Student: The target is a DUF2017 family protein from Actinomycetota: MGNHATRLMRRRRPSGPIEAIGDGTFLINLPEQDRLTLSGFVDQLEQLLQADTQDPRVRRLFPVAYHDDPDRDAEYQNYMHDELQQSRLNSIAMVREVLAHDEPLTEAQLHGFMMIINNLRLVLGTLLDVDESADTDDIDESDPLFGQAQLYGYLGWLLEWTVSAMTGE

The starting design is a 64-residue minibinder: NKEKILEFAKDFYNKIIRIAKETYDEIMEKYGNSLSNKRVLLIILVYTTPYIEILFFFLRMLAQ

Here is the predicted structure of the unmutated complex.
């Protein structure tokens, strides 16, 4: 049972894009181009959130919670809106930093990374009019939404590896 | 008002539990045990993430 298993002490061939180091920290093993691409989409999410939180593209990030009680729903929205937006903007800033550097992440940082990637998927899912049961691999290359569908699949793949790293699978 | 914030927090906690259970039941009905545990967790996470964020917001308000 040696954590002395040399794998923690040596550079390994990548086991996947999100790696648990074994000391409670994690690595994001993404090529520079992927990091830049994700940073660009994180910037776009930030811009959407700062411009208009009533934009239909972010509706899944501000869900209706009381469908049969619009007054209560409006009250909840009034309480949460500014503080939740600020919390997301803070998480976006953290994600931007972790993508720019190769330092290990704490579990809290990886959890914030996971949630921002998921927020990106929810925005893309609205644009693509899909839910998690849809398989975007079937979208034709001639479809004007092909690039967004490829990104949606890519983010799903990244989320799966993130969950694997956090759960030890 | 802390009483109202606590009420919202309780509502969102119960909503998260309900959504997670419903999502798990749908996964089991459609796929049985054919999906890995991580795929099941990922699906549940996607459906519950916005509610989890809102719950944590209300909990932070109560801690102040």
């Amino acid at each position: 049972m040696g954590n002395h298993a040399t794998r923690l002490m040596r550079r390994r061939r990548p086991s996947g894009p999100i790696e648990a180091i074994g000391d409670g920290t994690f690595l994001i093993n993404l090529p520079e181009q992927d990091r830049l691409t994700l940073s660009g989409f994180v910037d776009q999410l930030e811009q959407l959130l700062q411009a208009d939180t009533q934009d239909p593209r972010v509706r899944r990030l501000f869900p209706v919670a009381y469908h049969d009680d619009p007054d209560r729903d409006a009250e909840y929205q009034n309480y949460m809106h500014d503080e939740l937006q600020q919390s997301r903007l803070n998480s976006i800033a953290m994600v931007r930093e972790v993508l720019a550097h190769d330092e290990p992440l704490t579990e809290a940082q990886l959890h914030g990374f996971m949630m921002i990637i998921n927020n990106l998927r929810l925005v893309l899912g609205t644009l693509l009019d899909v839910d998690e049961s849809a398989d975007t691999d079937d979208i034709d290359e001639s479809d004007p939404l092909f690039g967004q569908a490829q990104l949606y699949g890519y983010l799903g793949w990244l989320l799966e590896w993130t969950v694997s790293a956090m759960t030890g699978e | 008002n802390k009483e109202k914030i606590l009420e919202f927090a309780k509502d969102f906690y119960n909503k998260i539990i309900r959504i997670a259970k419903e999502t798990y039941d749908e996964i089991m009905e459609k796929y049985g045990n054919s999906l890995s545990n991580k795929r099941v967790l990922l699906i549940i996470l996607v459906y519950t993430t916005p509610y989890i964020e809102i719950l944590f917001f209300f909990l932070r308000m109560l801690a102040q």

How does it sit on the target?

Tutor: It uses two helices. The first lays Phe8 and Phe12 against a patch formed by the target's Ala65, Tyr66, Tyr76 and Tyr79. The second runs from the target's Ser164, past Met115 and Asn118, to Pro63 and Met80. All structures and binding outcomes here are computed, with no measured affinities behind them.

Student: The binder's Val46 rests against target Asn118 and Glu132. Is p.Val46Asp predicted to strengthen or weaken binding?

Tutor: Neither; predicted binding stays about the same. Asp46 forms a salt bridge with target Arg121 and a hydrogen bond with Tyr152, but the cost of stripping water from its charge may cancel the benefit. The starting design remains our baseline.

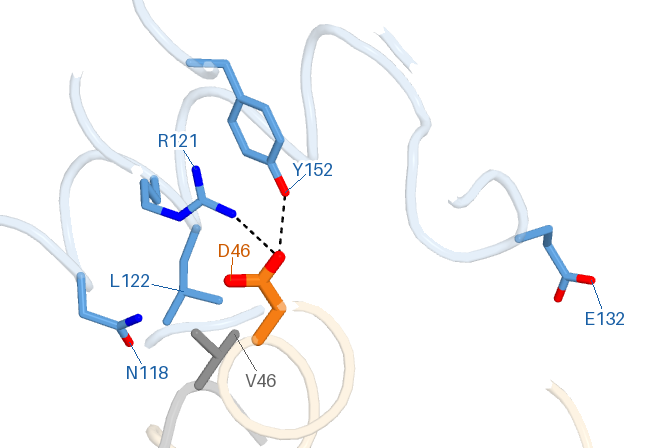
Binder mutation p.Val46Asp, with the old side chain gray, the new one orange, and target residues including Arg121 and Tyr152 blue. The close-ups each come from a single predicted structure, whose polar contacts are dashed; the text follows the consensus of the predictions, so the two can differ.

Student: Lys15 touches target Ala65 and hydrogen-bonds to its backbone. Does p.Lys15Ala strengthen binding?

Tutor: No, modelled binding is much the same. Ala15 makes no lasting contact, which suggests that the lysine's hydrogen bond is dispensable.

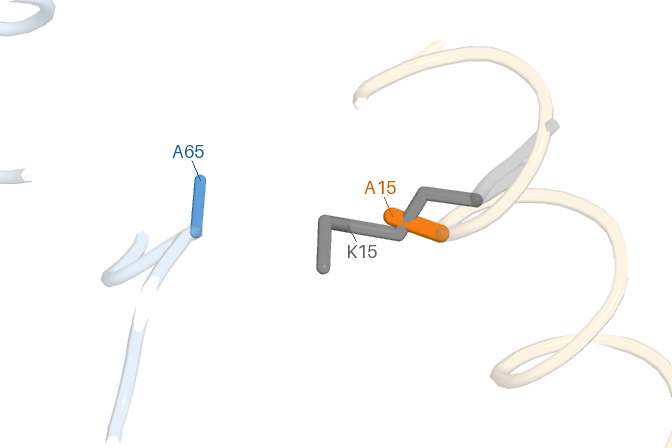
Mutation p.Lys15Ala beside target Ala65.

Student: Ile54 nestles against target Pro63, Tyr76 and Leu84. Is p.Ile54Arg an upgrade or a downgrade?

Tutor: A predicted downgrade. The mutant cannot be placed reliably on the target, so its contacts are unknown. A long, charged side chain probably fits poorly in this hydrophobic spot.

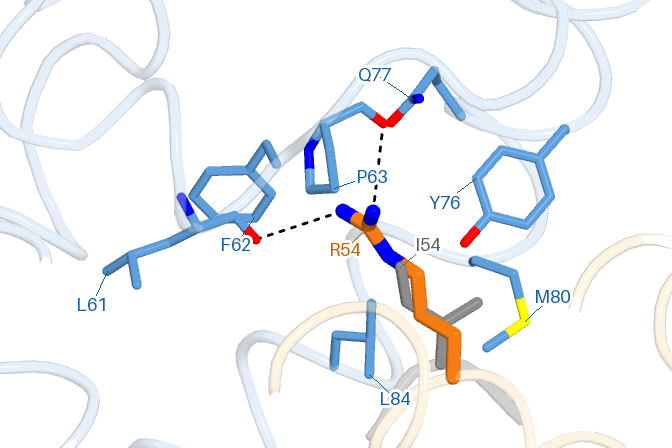
Mutation p.Ile54Arg with target Pro63, Tyr76, Met80 and Leu84.

Student: Lys38 hydrogen-bonds to target Ser164 and touches Glu169. What is your best estimate for p.Lys38Ser: does it strengthen, weaken or preserve binding?

Tutor: Preserves it, by this estimate. Ser38 hydrogen-bonds to both target residues, so a long, positive side chain seems unnecessary.

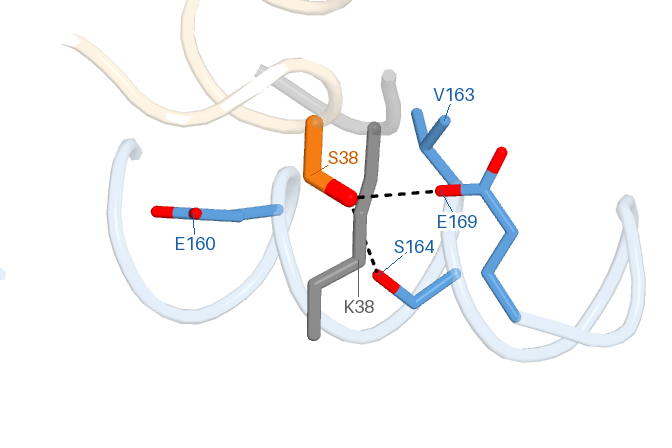
Mutation p.Lys38Ser near target Ser164 and Glu169.

Student: Back to Val46, beside target Asn118 and Glu132. Does the p.Val46Tyr mutant lose affinity?

Tutor: No, it is predicted to gain affinity, and it becomes the baseline. Tyr46 lies against target Arg121, Leu122 and Glu132 and hydrogen-bonds to the target's Arg60. The ring probably fills space that valine leaves open, while its hydroxyl suits the polar surroundings.

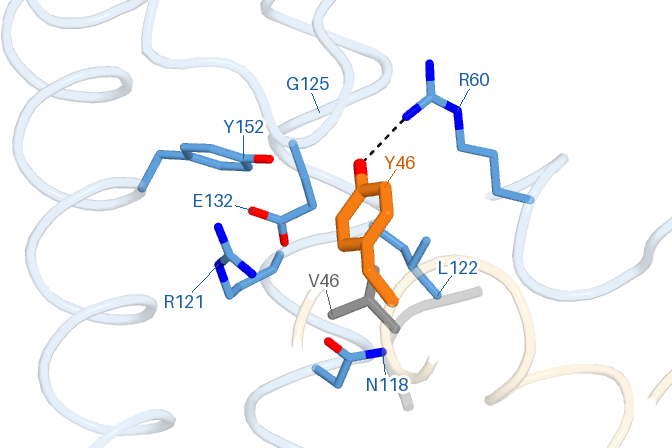
Mutation p.Val46Tyr among target Arg60, Arg121, Leu122 and Glu132.

Student: Leu42 contacts target Leu159, Glu160 and Val163. Is the p.Leu42Thr mutant predicted to be the better binder?

Tutor: No, predicted comparable. The shorter threonine gives up Val163 and keeps the others. New hydrogen bonds from binder Lys30 and Tyr47 to the backbone of target Ser133 may compensate.

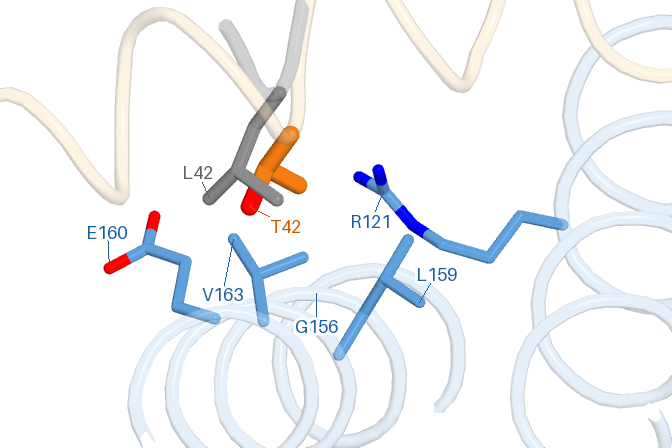
Mutation p.Leu42Thr beside target Leu159, Glu160 and Val163.

Student: Asp11 hydrogen-bonds to target Tyr66 and pairs with Arg72, Tyr51 leans on target Pro63, and Phe56 grazes target His111. Is p.Asp11Leu/p.Tyr51Phe/p.Phe56Asn expected to strengthen or weaken binding?

Tutor: Neither; expected binding hardly moves. Leu11 sits against target Ala65 and Tyr66, Phe51 keeps the proline contact, and Asn56 has no stable partner. Nonpolar contact may replace the lost polar bonds, though the separate effects are unknown.

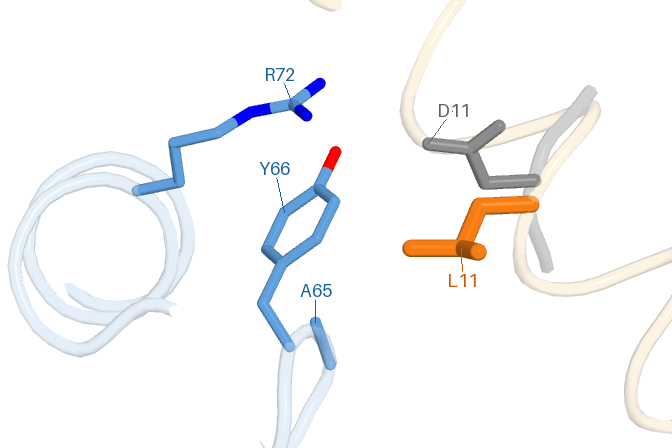
Mutation p.Asp11Leu with target Ala65, Tyr66 and Arg72.

Student: Lys38 hydrogen-bonds to target Ser164, Leu42 meets target Leu159, Glu160 and Val163, and Phe56 skims target His111. Does p.Lys38Ala/p.Leu42Thr/p.Phe56Glu strengthen binding?

Tutor: Yes, predicted binding is stronger, and all three join the baseline. Ala38 touches target Ser164, and its backbone hydrogen-bonds to Glu169. Thr42 keeps target Leu159 and Glu160, while Glu56 only brushes the histidine. These contacts don't explain the gain. The threonine makes little difference alone, and no single mutation can take the credit.

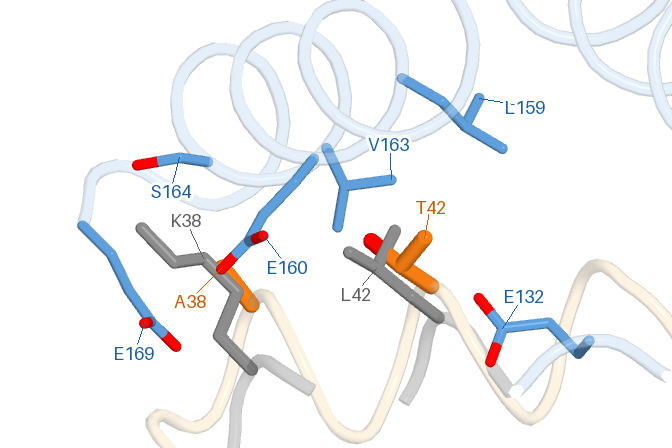
Mutations p.Lys38Ala/p.Leu42Thr near target Leu159, Glu160, Ser164 and Glu169.

Student: Phe8 sits among target Tyr66, Arg72, Glu75, Tyr76 and Tyr79. Phe12 meets target Ala65, Tyr66 and Tyr76, and Phe58 meets target Tyr79. Is p.Phe8Asn/p.Phe12Val/p.Phe58Ile an upgrade or a downgrade?

Tutor: A large downgrade, as computed. Asn8 scarcely reaches the target, Val12 loses steady contact, and Ile58 shifts to target Met80. Binder Lys4, Ile5 and Asp11 lose contacts too. Together, the rings probably anchor the binder on the tyrosine-rich patch.

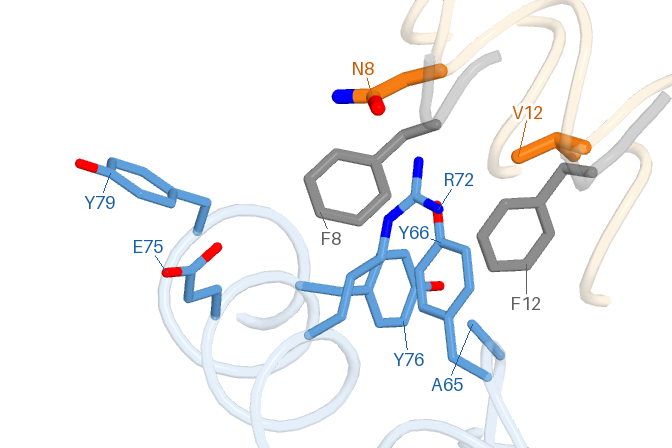
Mutations p.Phe8Asn/p.Phe12Val facing target Ala65, Tyr66, Tyr76 and Tyr79.

Student: Ile5 touches target Tyr79. Would you estimate that p.Ile5Phe strengthens, weakens or preserves binding?

Tutor: Preserves it, by this prediction. Phe5 meets the same tyrosine and finds no new partner, so the extra bulk seems to add little.

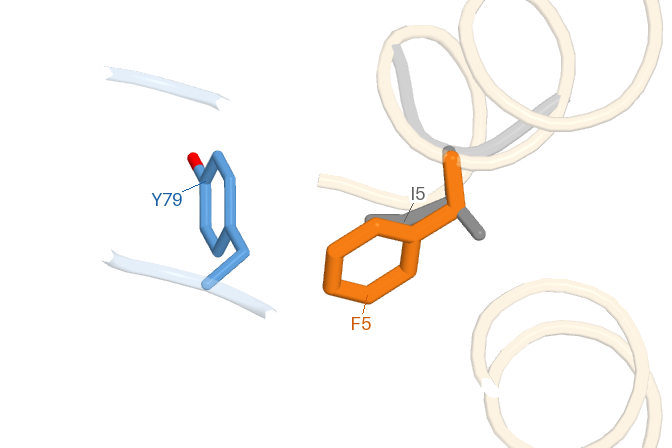
Mutation p.Ile5Phe beside target Tyr79.

Student: Leu41 touches target Val163, Tyr47 hydrogen-bonds to the backbone of target Glu132, and Phe57 lies on target Tyr79, Met80 and Glu83. Does p.Leu41Phe/p.Tyr47Phe/p.Phe57Tyr lose affinity?

Tutor: Yes, predicted affinity falls. Phe41 keeps the valine contact. Phe47 touches target Asp131 and Glu132 without the hydrogen bond, and Tyr57 loses target Tyr79. Either loss could matter, but neither is isolated here.

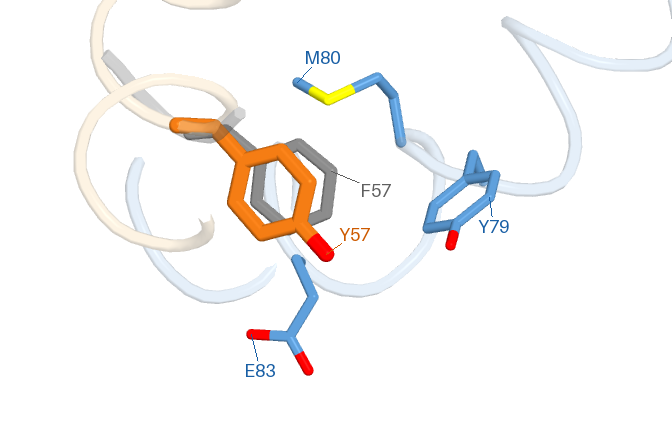
Mutation p.Phe57Tyr with target Tyr79, Met80 and Glu83.

Student: Ile54 now contacts target Pro63, Tyr76 and Met80. Is the p.Ile54Val mutant predicted to bind better?

Tutor: No, predicted comparable. Valine loses the proline but keeps the others. Unlike arginine, it preserves the hydrophobic character that this site appears to need.

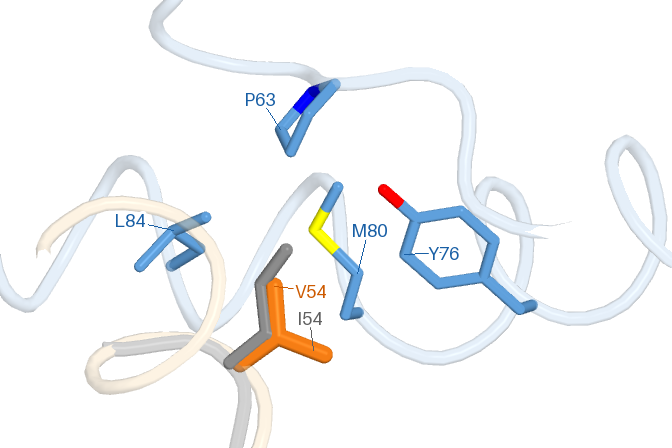
Mutation p.Ile54Val among target Pro63, Tyr76 and Met80.

Student: Thr49 presses against target Met115 and Asn118, hydrogen-bonding to the latter. Is p.Thr49Gly predicted to strengthen or weaken binding?

Tutor: Predicted to strengthen it greatly, making this the new baseline. Gly49 itself makes only glancing contact, but binder Leu45 now reaches target Met115 and Asn118. Glycine usually destabilizes a helix, yet removing the side chain here may let the helix settle closer to the target.

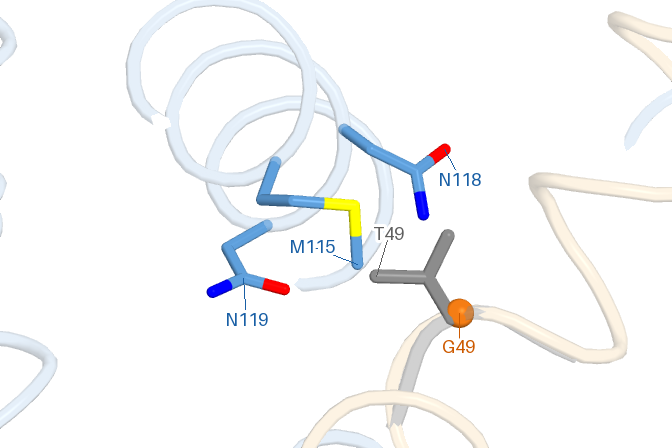
Mutation p.Thr49Gly opposite target Met115, Asn118 and Asn119.

Student: Leu45 now lies against target Met114, Met115, Asn118 and Leu159. Does p.Leu45Gln strengthen binding?

Tutor: No, modelled binding gets weaker. Gln45 keeps target Met114 and a hydrogen bond from its own backbone to Asn118, but loses the rest of that packing. A polar amide is probably a poor match for this largely greasy surface.

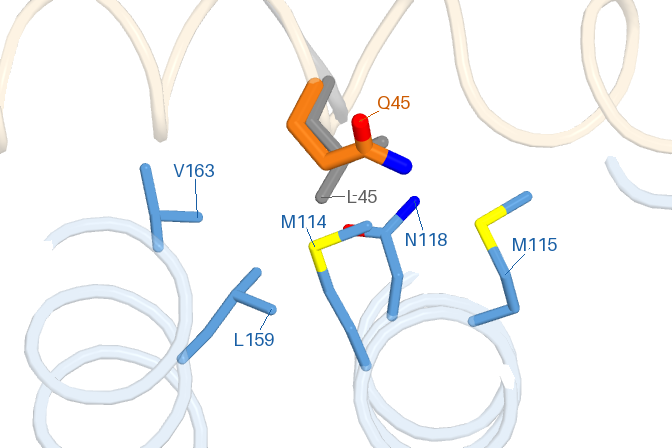
Mutation p.Leu45Gln among target Met114, Met115, Asn118 and Leu159.

Student: In this baseline, Ile54 touches target Pro63 and Tyr76. Is p.Ile54Val an upgrade or a downgrade here?

Tutor: Neither; the prediction is a sideways move. Val54 retains only the tyrosine, so trimming the side chain seems tolerable in this background too.

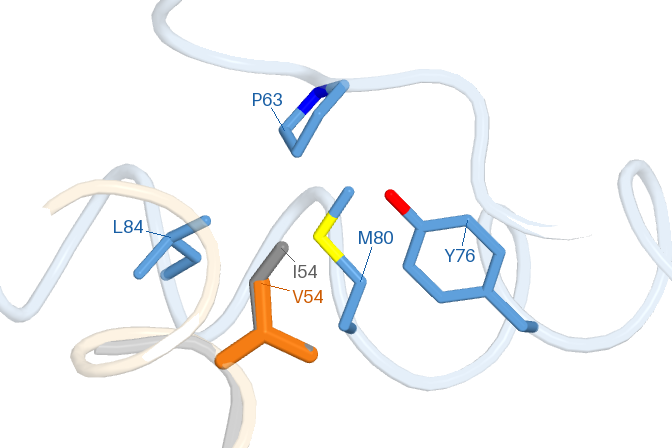
Mutation p.Ile54Val with target Pro63, Tyr76, Met80 and Leu84.

Student: Tyr51 rests on target Pro63. By your best estimate, does p.Tyr51Met strengthen, weaken or preserve binding?

Tutor: Preserves it, as modelled. Met51 only grazes the proline, while binder Ile54 picks up target Leu84. The ring appears to be optional.

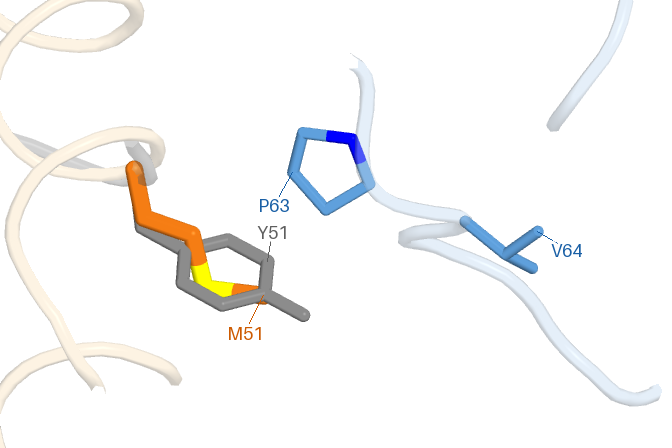
Mutation p.Tyr51Met beside target Pro63 and Val64.

Student: Glu7 forms a salt bridge with target Arg72, Tyr47 hydrogen-bonds to target Glu132, and Phe58 contacts target Tyr76 and Tyr79. Does p.Glu7Trp/p.Tyr47His/p.Phe58Lys lose affinity?

Tutor: Yes, the predicted loss is large. Trp7 lies against target Tyr66 and Arg72 with no salt bridge, His47 hardly reaches the glutamate, and Lys58 leaves the tyrosines for target Met80. Binder Lys4 also loses its salt bridge to target Glu75. Putting a charge in a hydrophobic patch plausibly hurts, but any of these changes could contribute.

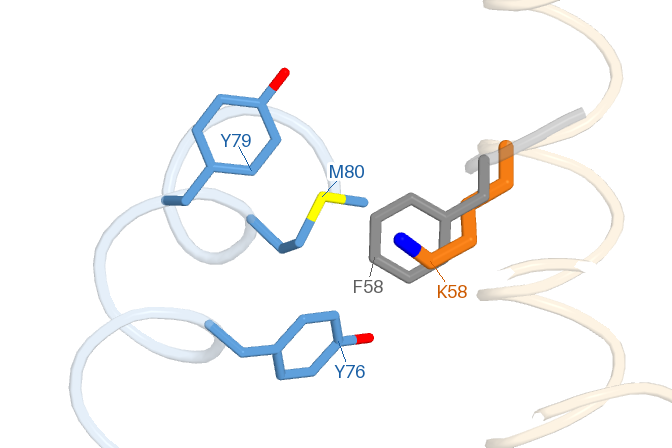
Mutation p.Phe58Lys near target Tyr76, Tyr79 and Met80.

Student: Glu53 forms a salt bridge with target Arg88, hydrogen-bonds to Asn119 and touches Met115. Is the p.Glu53Asp mutant predicted to be the better binder?

Tutor: No, predicted comparable. Asp53 loses the methionine but keeps both polar interactions, so side-chain length seems to matter little as long as they survive.

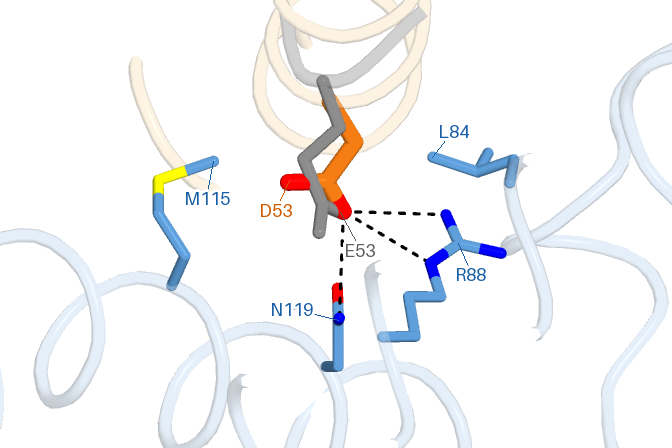
Mutation p.Glu53Asp with target Arg88, Met115 and Asn119.

Student: Which design ranks highest overall?

Tutor: The one carrying p.Lys38Ala/p.Leu42Thr/p.Val46Tyr/p.Thr49Gly/p.Phe56Glu. It has a confidently modelled interface and is predicted to bind far better than the start.

Its sequence is: NKEKILEFAKDFYNKIIRIAKETYDEIMEKYGNSLSNARVLTIILYYTGPYIEILEFFLRMLAQ

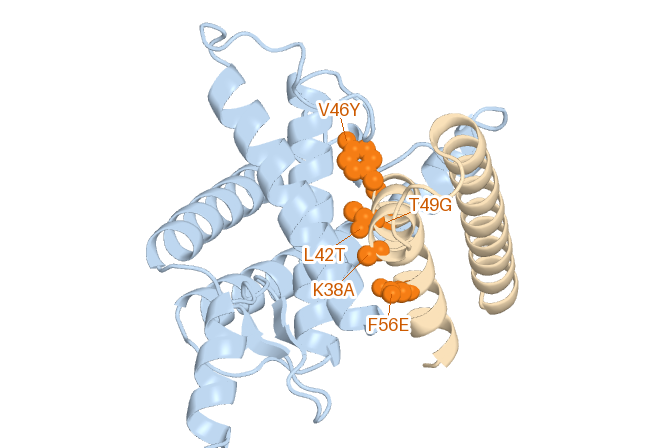
The final complex, with the target pale blue, the binder pale orange and side chains that differ from the start as orange spheres.

Student: So what does this target want from a binder?

Tutor: On the binder's second helix, the predictions favor glycine at 49, a hydrophobic leucine at 45 against target Met114 and Met115, and tyrosine at 46 reaching toward target Arg60 and Arg121. Position 54 takes isoleucine or valine, and either acidic residue at 53 pairs with target Arg88. Binder Ala38, Thr42 and Glu56 are favored as a set.

They also favor keeping phenylalanines at 8, 12, 57 and 58 around the target's tyrosines, along with the hydrogen-bonding binder Tyr47, although that evidence comes from combined mutations. Positions 5, 15 and 51 look more forgiving. Avoid arginine at 54, glutamine at 45, and combinations that swap the aromatic cluster's rings for small or charged side chains.